Biochemist: The target is a molybdopterin-dependent oxidoreductase from Chitinophaga terrae.

Target sequence: MKPLLLLSLLISPFCLLAQQQPVLKIKGSVKTELTLSAADLQRMPRATATIKEHDGKDYTFSGVPVQAVLEAAGAPVGKQLNKATLNTCLLIRCADGYQVAYSLAELDSSFTNNVAIIADQVNGQPLPGNRGPFRFIMPGEKKLARSAFKLEELIVVSIKE

Starting minibinder sequence: MEEELKKLREFLSKIEDPEELVKIYEEIAEIKIKKAEEAIEKGEDIDEIIDVSDKVHEIFKELLKERNPSEEVKKKFLSATFKIRFVIQ

Modelled complex:
């Protein structure tokens, strides 16, 4: 019996490397919970959104429309966002526990021309490490508090009485 | 400012009461909020304030976890974190 076959079975480096990649998780009241890598987001539809940062300057972010991510998970979007589902919300959670809530309607092209995105780039570059790898960009607001950086989770919540 | 963070961690490690730890975190948060608001009003970059806030948060998170904090302490820690994040987004 040759020992070379036993040695090849003991070495599997790919499993150890996969655990350290940053991901975006989509969960809650969805058809399919998702775990999206940076590469997965790059393969989804892309859009830009511009916000004015604290320094008074405009910064253009690029990423995936939030509606597209919600659609991929099977959350109610478009025509599915109706009188039965209009009270559905999105809670986002960041690395340090910071949380922000939105209605699905304010994130949906059926209700607004405003395009919120999950950004992974700013001005054509990756996000700075203290704000990345993912940031929720909610354009058109007077405060930046809902454009939450270090984004980790999207949690769809069906509000019940 | 690595030296100041190292001294802070060393000082905080001697405190066993999670109530005392979270009160100190709340005080540091108020100081950082004031500094961030001043920088924002002047149109200055706040990257260093964000970096320091992240490092301080991690220090307190680790120390509190080790001390079995009450739900009230956990709520205060999260509330102070939210106050900082609201300003520095």
């Amino acid at each position: 019996m040759k020992p070379l076959l036993l040695l090849s079975l003991l070495i599997s480096p790919f499993c150890l490397l996969a655990q350290q990649q940053p991901v975006l998780k989509i969960k809650g009241s969805v058809k399919t919970e998702l775990t999206l890598s940076a590469a997965d987001l790059q393969r989804m539809p892309r859009a830009t959104a511009t916000i004015k940062e604290h320094d008074g300057k405009d910064y253009t972010f690029s990423g995936v429309p939030v509606q597209a991510v919600l659609e991929a998970a099977g959350a109610p979007v478009g025509k599915q966002l109706n009188k039965a589902t209009l009270n559905t919300c999105l809670l986002i959670r960041c690395a340090d526990g910071y949380q922000v809530a939105y209605s699905l309607a304010e994130l949906d092209s059926s209700f607004t021309n405003n395009v919120a995105i999950i950004a992974d780039q700013v001005n054509g570059q990756p996000l700075p490490g203290n704000r990345g790898p993912f940031r929720f960009i909610m354009p058109g607001e007077k405060k930046l508090a809902r454009s939450a950086f270090k984004l980790e989770e999207l949690i769809v919540v069906s509000i019940k009485e | 400012m690595e030296e100041e963070l190292k001294k802070l961690r060393e000082f905080l490690s001697k405190i066993e009461d999670p109530e005392e730890l979270v009160k100190i975190y709340e005080e540091i948060a108020e100081i950082k909020i004031k500094k961030a608001e001043e920088a924002i009003e002047k149109g200055e970059d706040i990257d260093e304030i964000i970096d320091v806030s992240d490092k301080v948060h991690e220090i307190f998170k680790e120390l509190l976890k080790e001390r079995n904090p009450s739900e009230e302490v956990k709520k205060k820690f999260l509330s102070a974190t939210f106050k900082i994040r609201f300003v520095i987004q």

Structural biologist: Every structure and binding outcome here is a prediction from a computed model of the interface, not a measurement.

Biochemist: What does I50E do to the starting design?

Structural biologist: Ile50, in the binder's third helix, rests against the target's Asn130 and Phe149. The variant is predicted to bind more weakly, so the start remains the running best. Glu50 forms a salt bridge with target Arg131 but gives up both original contacts, and contacts shift elsewhere too. An exposed charge pair probably cannot repay the lost nonpolar packing.

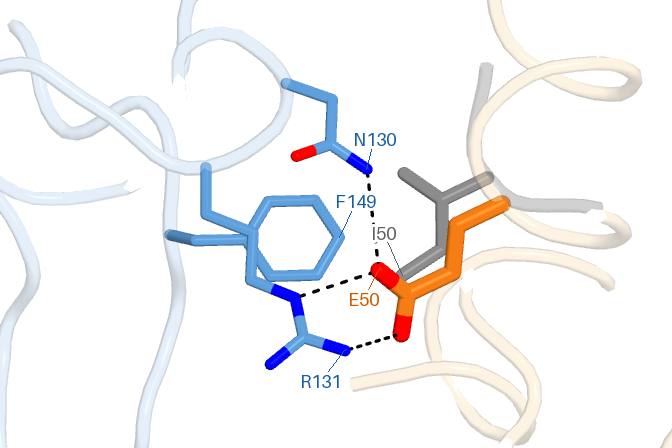
I50E near Asn130, Arg131 and Phe149, with the old side chain gray, the new one orange and target residues blue. Dashes in these pictures mark polar contacts in a single prediction; only those that persist from model to model count as bonds in the text.

Biochemist: How about I40M?

Structural biologist: Ile40, in the second helix, leans on the target's His54. Predicted binding is essentially unchanged, and the substitution is not kept. Methionine still reaches His54, although binder Ile46 loses touch with it. Either nonpolar side chain seems adequate here.

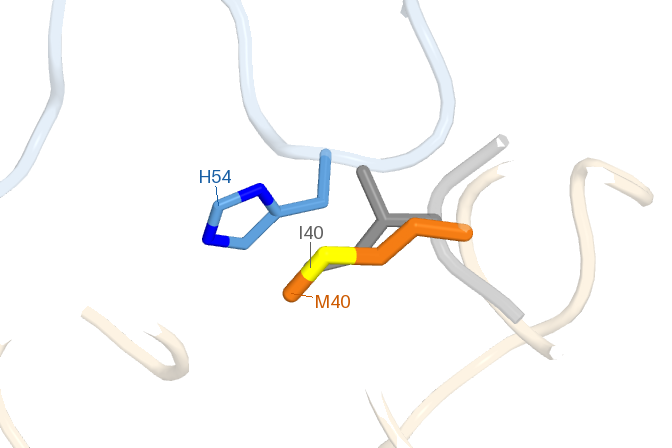
I40M beside the target's His54.

Biochemist: What happens with F82M/Q89L?

Structural biologist: Phe82, in the fourth helix, covers the target's strand residues Gly97, Tyr98 and Gln99. Gln89, the binder's C-terminal residue, touches target Tyr98, Leu144, Ala145 and Phe149 and hydrogen-bonds to Arg135 and the Phe149 backbone. The pair underperforms badly in silico and is dropped. Met82 no longer reaches Gly97. Leu89 loses both hydrogen bonds, though its backbone finds one with target His54. Removing the terminal amide may be costly, but either substitution could be responsible.

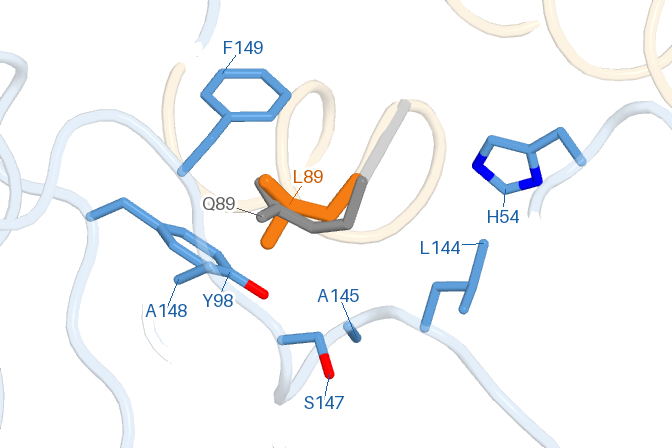
Q89L among target residues including His54, Tyr98, Ala148 and Phe149.

Biochemist: And D54N/F82H?

Structural biologist: The binder's Asp54, in the third helix, makes a salt bridge with target Lys150, while Phe82 lies over target Gly97 to Gln99. This variant is predicted to improve binding and becomes the running best. Asn54 stays against Lys150 and hydrogen-bonds to the backbone of target Asn130. His82 keeps a ring against Tyr98 and Gln99 while hydrogen-bonding to the Gly97 and Gln99 backbone. Both plausibly satisfy exposed backbone groups, though their contributions cannot be separated.

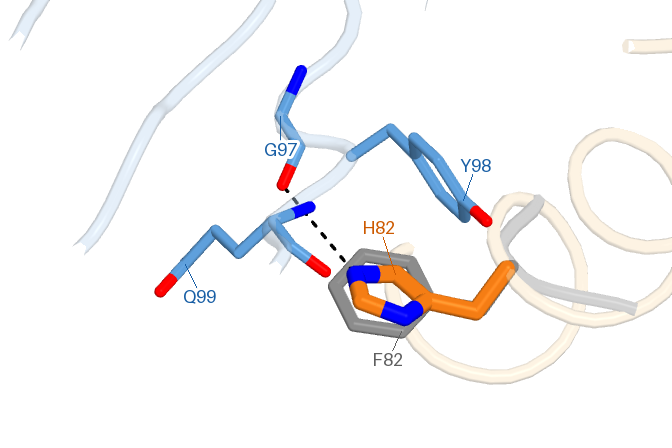
F82H alongside the target's Gly97, Tyr98 and Gln99.

Biochemist: Where does K61L lead?

Structural biologist: Lys61, in the third helix, only grazes the target's Ala95. The variant performs comparably in silico and is set aside. Leu61 makes no lasting contact with the target, suggesting that this position contributes little.

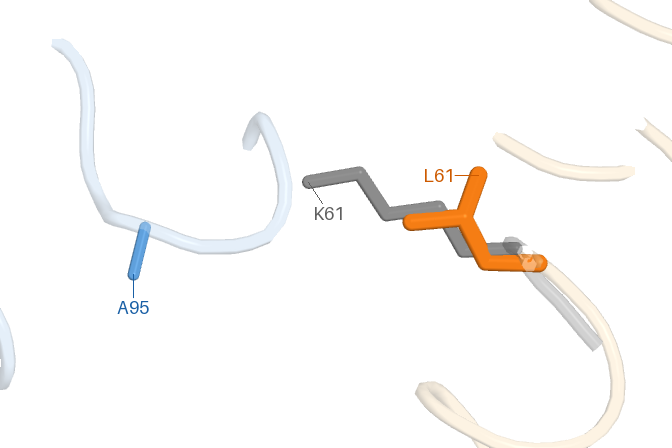
K61L near the target's Ala95.

Biochemist: What about D47N/R85Y?

Structural biologist: In the running best, Asp47 in the third helix hydrogen-bonds to target Asn130 and pairs with Arg131. Arg85, in the fourth, forms a salt bridge with target Asp96, lies against Tyr98 and Phe149, and hydrogen-bonds to the Phe149 backbone. Replacing them is predicted to impair binding severely, so both stay. The model cannot place this binder reliably, leaving no new contacts to interpret. Losing the charges behind both salt bridges is a plausible cause, with neither singled out.

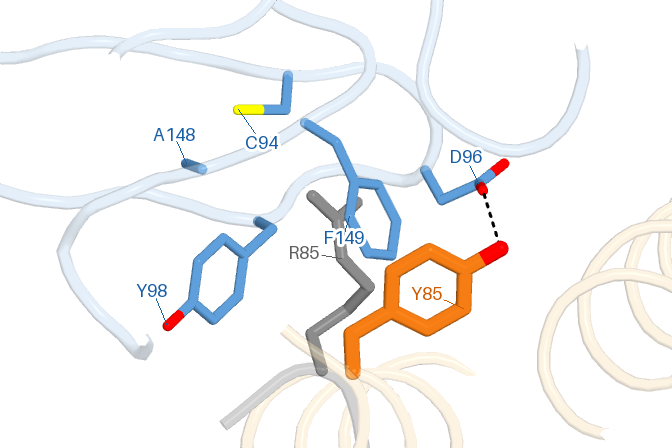
R85Y with the target's Cys94, Asp96, Tyr98, Ala148 and Phe149.

Biochemist: How does Q89R fare?

Structural biologist: Gln89 sits among target Tyr98, Leu144, Ala145 and Phe149, hydrogen-bonding to Arg135 and the Phe149 backbone. The variant is predicted to bind far more weakly and is discarded. Arg89 gains a salt bridge with target Glu53 and a hydrogen bond to His54, but leaves Tyr98 and Ala145 and brings positive charge close to Arg135. Binder Val87 also loses its backbone hydrogen bond to His54. Bulk and repulsion probably outweigh the new pairing.

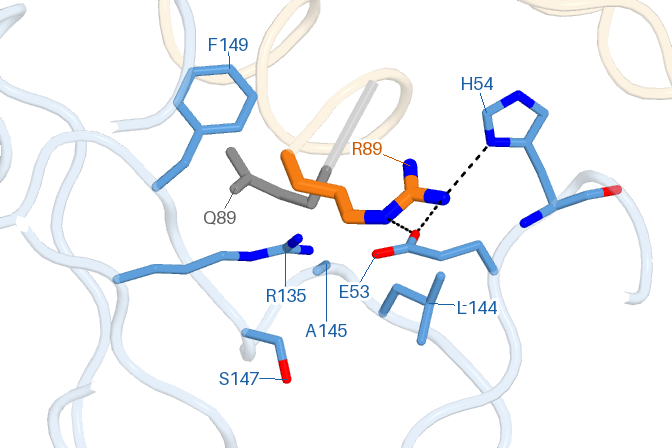
Q89R among target residues including Glu53, His54, Arg135 and Phe149.

Biochemist: And Q89N, at the same position?

Structural biologist: It shortens that glutamine, nestled between target Tyr98 and the loop from Leu144 to Phe149, by one carbon. The variant outperforms the running best in silico and takes its place. Asn89 retains the hydrogen bonds to Arg135 and Phe149, adds others to Tyr98 and the Ala145 backbone, and touches Ser147 and Ala148. Binder His82 loses its bond to Gly97. A compact, neutral amide seems to fit this loop better than the longer or nonpolar alternatives.

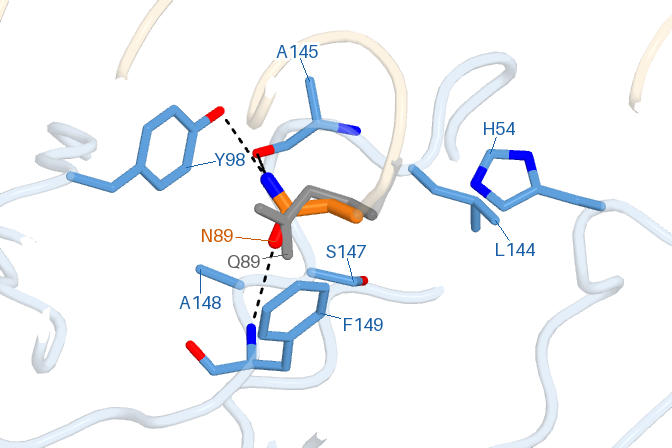
Q89N among target residues including Tyr98, Ala145, Ser147, Ala148 and Phe149.

Biochemist: What comes of E26L/F77Y?

Structural biologist: Glu26, in the second helix, and Phe77, in the fourth, have no persistent contact with the target. Predicted binding stays about level, and the pair is not adopted. Neither replacement engages the target, which probably explains the indifference.

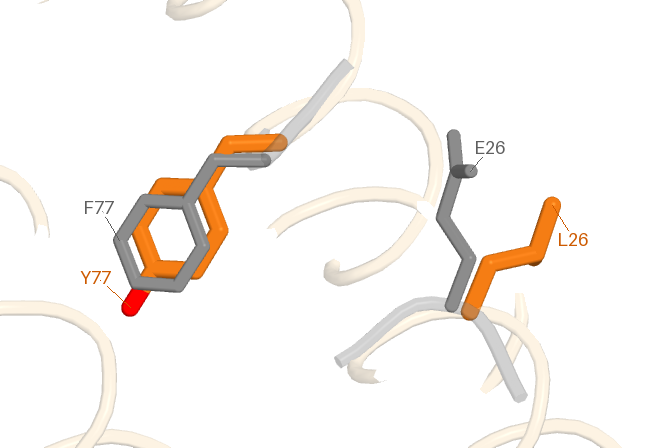
E26L/F77Y, with no target residue close enough to draw.

Biochemist: What is the effect of V73T?

Structural biologist: Val73 lies in the fourth helix, off the interface. The variant neither outperforms nor underperforms appreciably in silico, so valine stays. Threonine is similar in shape, and its hydroxyl finds no target partner.

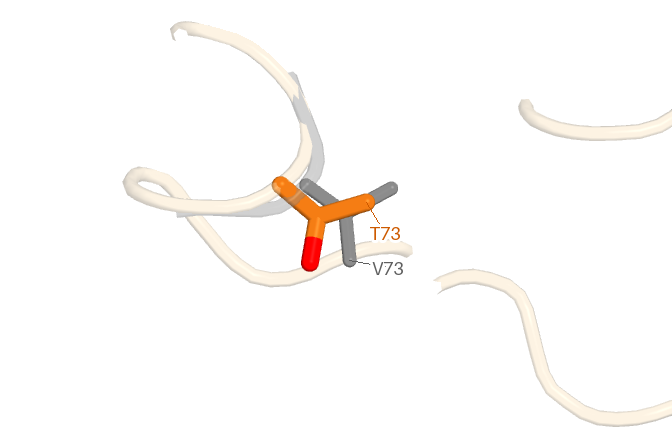
V73T, with no target residue near enough to show.

Biochemist: How about I46L/I50F?

Structural biologist: Ile46, in the loop before the third helix, touches target His54, and Ile50 meets Asn130 and Phe149. Together the substitutions are predicted to diminish binding, so both isoleucines remain. Leu46 still touches His54, and Phe50 adds Arg131 to its neighbors. Meanwhile, binder Asn89 leaves Tyr98 and picks up hydrogen bonds to the Leu144 and Ser147 backbone. The larger ring might nudge the binder out of position, but the contacts give no clear explanation, and Leu46 could contribute.

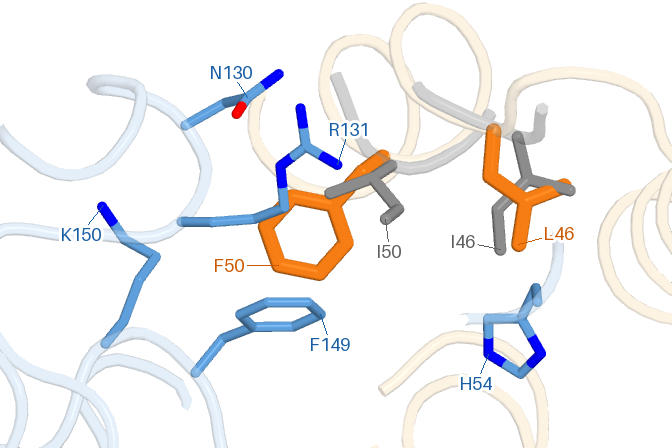
I46L/I50F with the target's His54, Asn130, Arg131, Phe149 and Lys150.

Biochemist: What does T81V do?

Structural biologist: Thr81, in the fourth helix, sits against the target's Asp96. Binding is predicted to be much the same, and threonine is retained. Valine preserves that contact with a similar branched shape, so the hydroxyl appears dispensable.

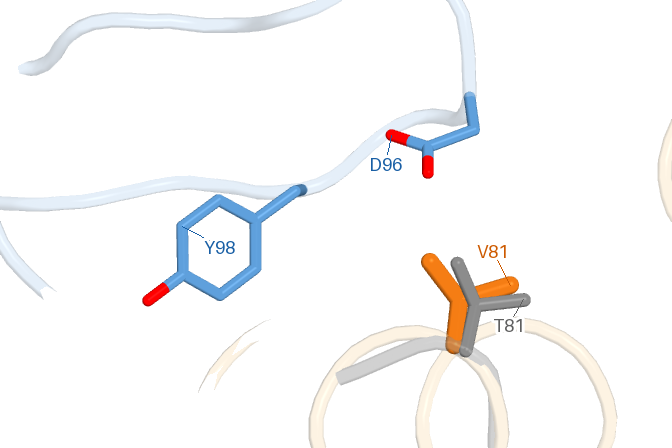
T81V near the target's Asp96 and Tyr98.

Biochemist: And T81D?

Structural biologist: This replaces the same threonine beside target Asp96. The variant is predicted to diminish binding sharply and is rejected. Asp81 still touches Asp96, placing two negative charges together, and binder His82 regaining its bond to Gly97 does not compensate. Since neutral valine is tolerated, repulsion is the likely cause, right where binder Arg85 makes its salt bridge.

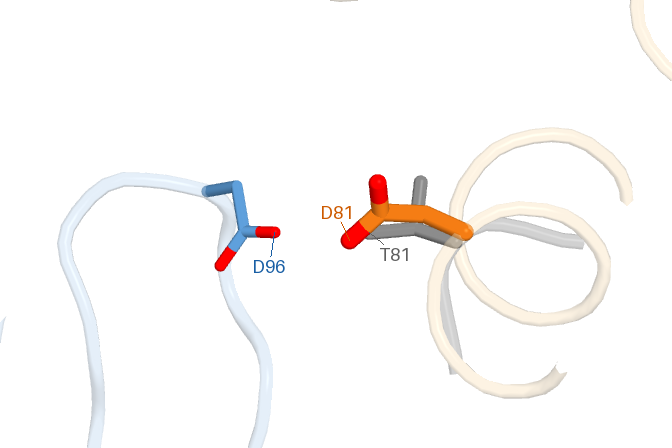
T81D beside the target's Asp96.

Biochemist: What happens with D47E/R85L?

Structural biologist: Asp47 holds the target's Asn130 and Arg131, while Arg85 engages Asp96, Tyr98 and Phe149. The variant underperforms by a wide margin in silico and is not carried forward. Again, no trustworthy bound arrangement emerges. Position 47 keeps its charge this time, which casts suspicion on losing Arg85, since leucine can supply neither its salt bridge nor its side-chain hydrogen bond. Still, the longer glutamate might fit poorly, and neither position is changed alone.

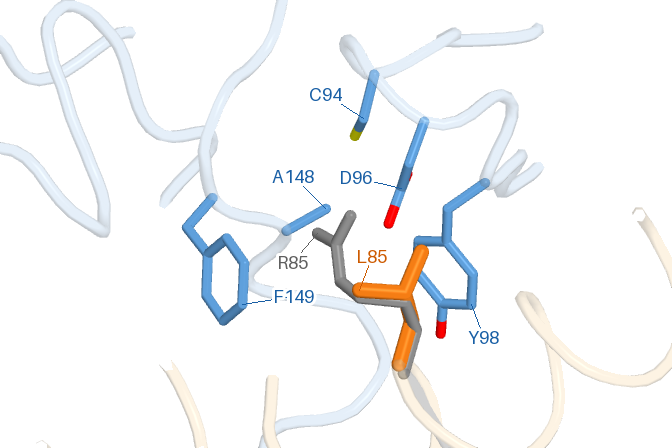
R85L, overlaid on the earlier design's pose, with the target's Cys94, Asp96, Tyr98, Ala148 and Phe149.

Biochemist: Where does K55R leave things?

Structural biologist: Lys55 belongs to the third helix but does not consistently touch the target. Predicted binding hardly moves, and the running best stands. Arginine preserves the charge and likewise finds no target partner.

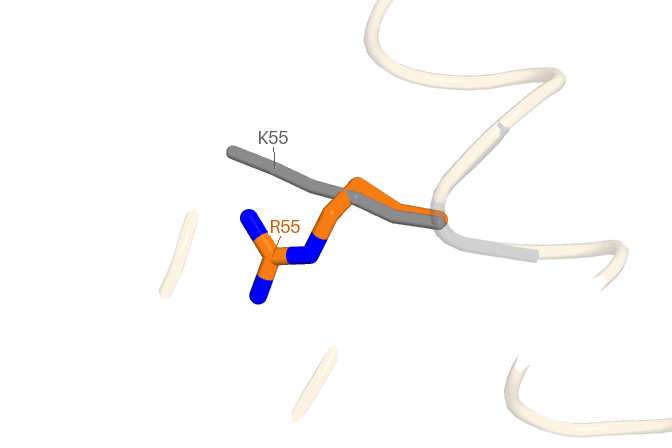
K55R, with no target residue within drawing range.

Biochemist: What about V22A/T81V?

Structural biologist: Val22, in the second helix, is clear of the target, and Thr81 adjoins target Asp96. The pair roughly matches the running best in silico and is not kept. Ala22 makes no contact, while Val81 touches Tyr98 as well as Asp96. As with T81V alone, valine appears acceptable without offering an advantage.

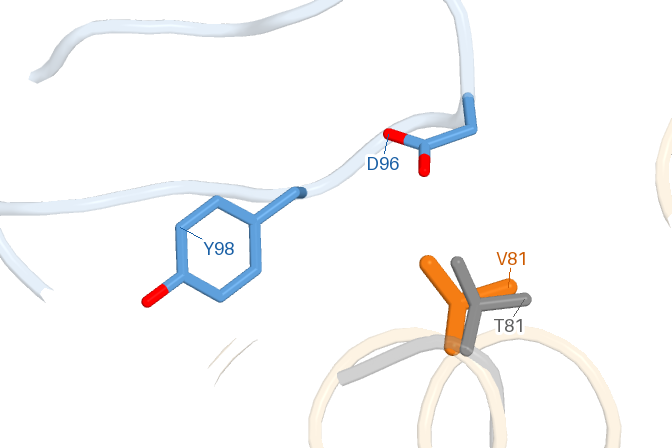
T81V with the target's Asp96 and Tyr98.

Biochemist: And I33A?

Structural biologist: Ile33, in the second helix, has no regular target partner. The variant is predicted to bind about as tightly, so isoleucine stays. Alanine also remains off the interface, though this outcome says little about the binder's own stability.

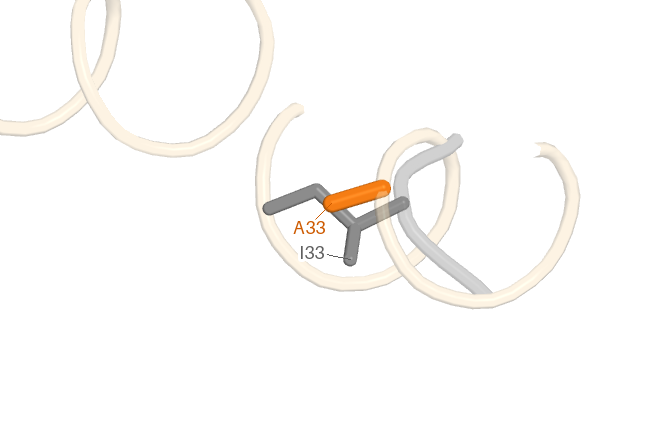
I33A, with no target residue close enough to appear.

Biochemist: Which design is best overall?

Structural biologist: The one carrying D54N/F82H/Q89N. It is predicted to bind far more tightly than the start, with a confidently modeled interface.

Final sequence: MEEELKKLREFLSKIEDPEELVKIYEEIAEIKIKKAEEAIEKGEDIDEIIDVSNKVHEIFKELLKERNPSEEVKKKFLSATHKIRFVIN

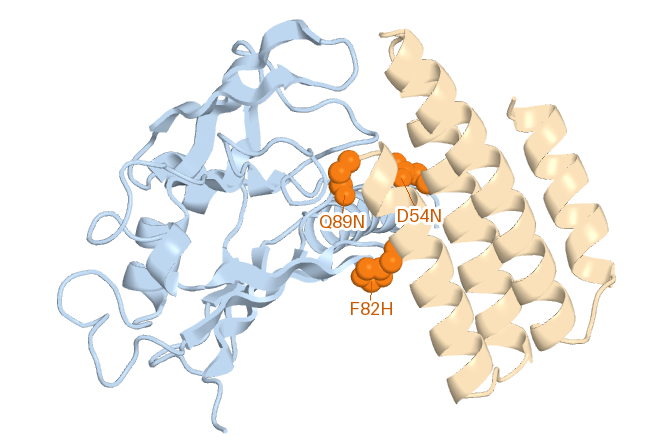
The whole final complex, with the target pale blue, the binder pale orange and side chains that differ from the start as orange spheres.

Biochemist: So what does this target want from a binder?

Structural biologist: The predictions favor an interface carried by the third and fourth helices and the C-terminus. In the third helix, they favor Asp47 facing target Asn130 and Arg131, and a medium-sized nonpolar Ile50 against Asn130 and Phe149. In the fourth, they favor Arg85 spanning target Asp96, Tyr98 and Phe149, with a small neutral threonine or valine at 81. The evidence for Asp47 and Arg85 comes only from joint substitutions.

They also favor neutral polar side chains that hydrogen-bond to the target's backbone: Asn54 and His82, supported as a pair, and Asn89, supported on its own. Nonpolar residues at binder positions 40 and 46 cover target His54, while substitutions away from the interface make little predicted difference.

The predictions argue against an acid at 81 beside target Asp96, a long positive side chain at 89 near target Arg135, and trading Ile50's packing for a salt bridge. Leucine at 89 and phenylalanine at 50 also look unfavorable, though each appears only alongside another substitution.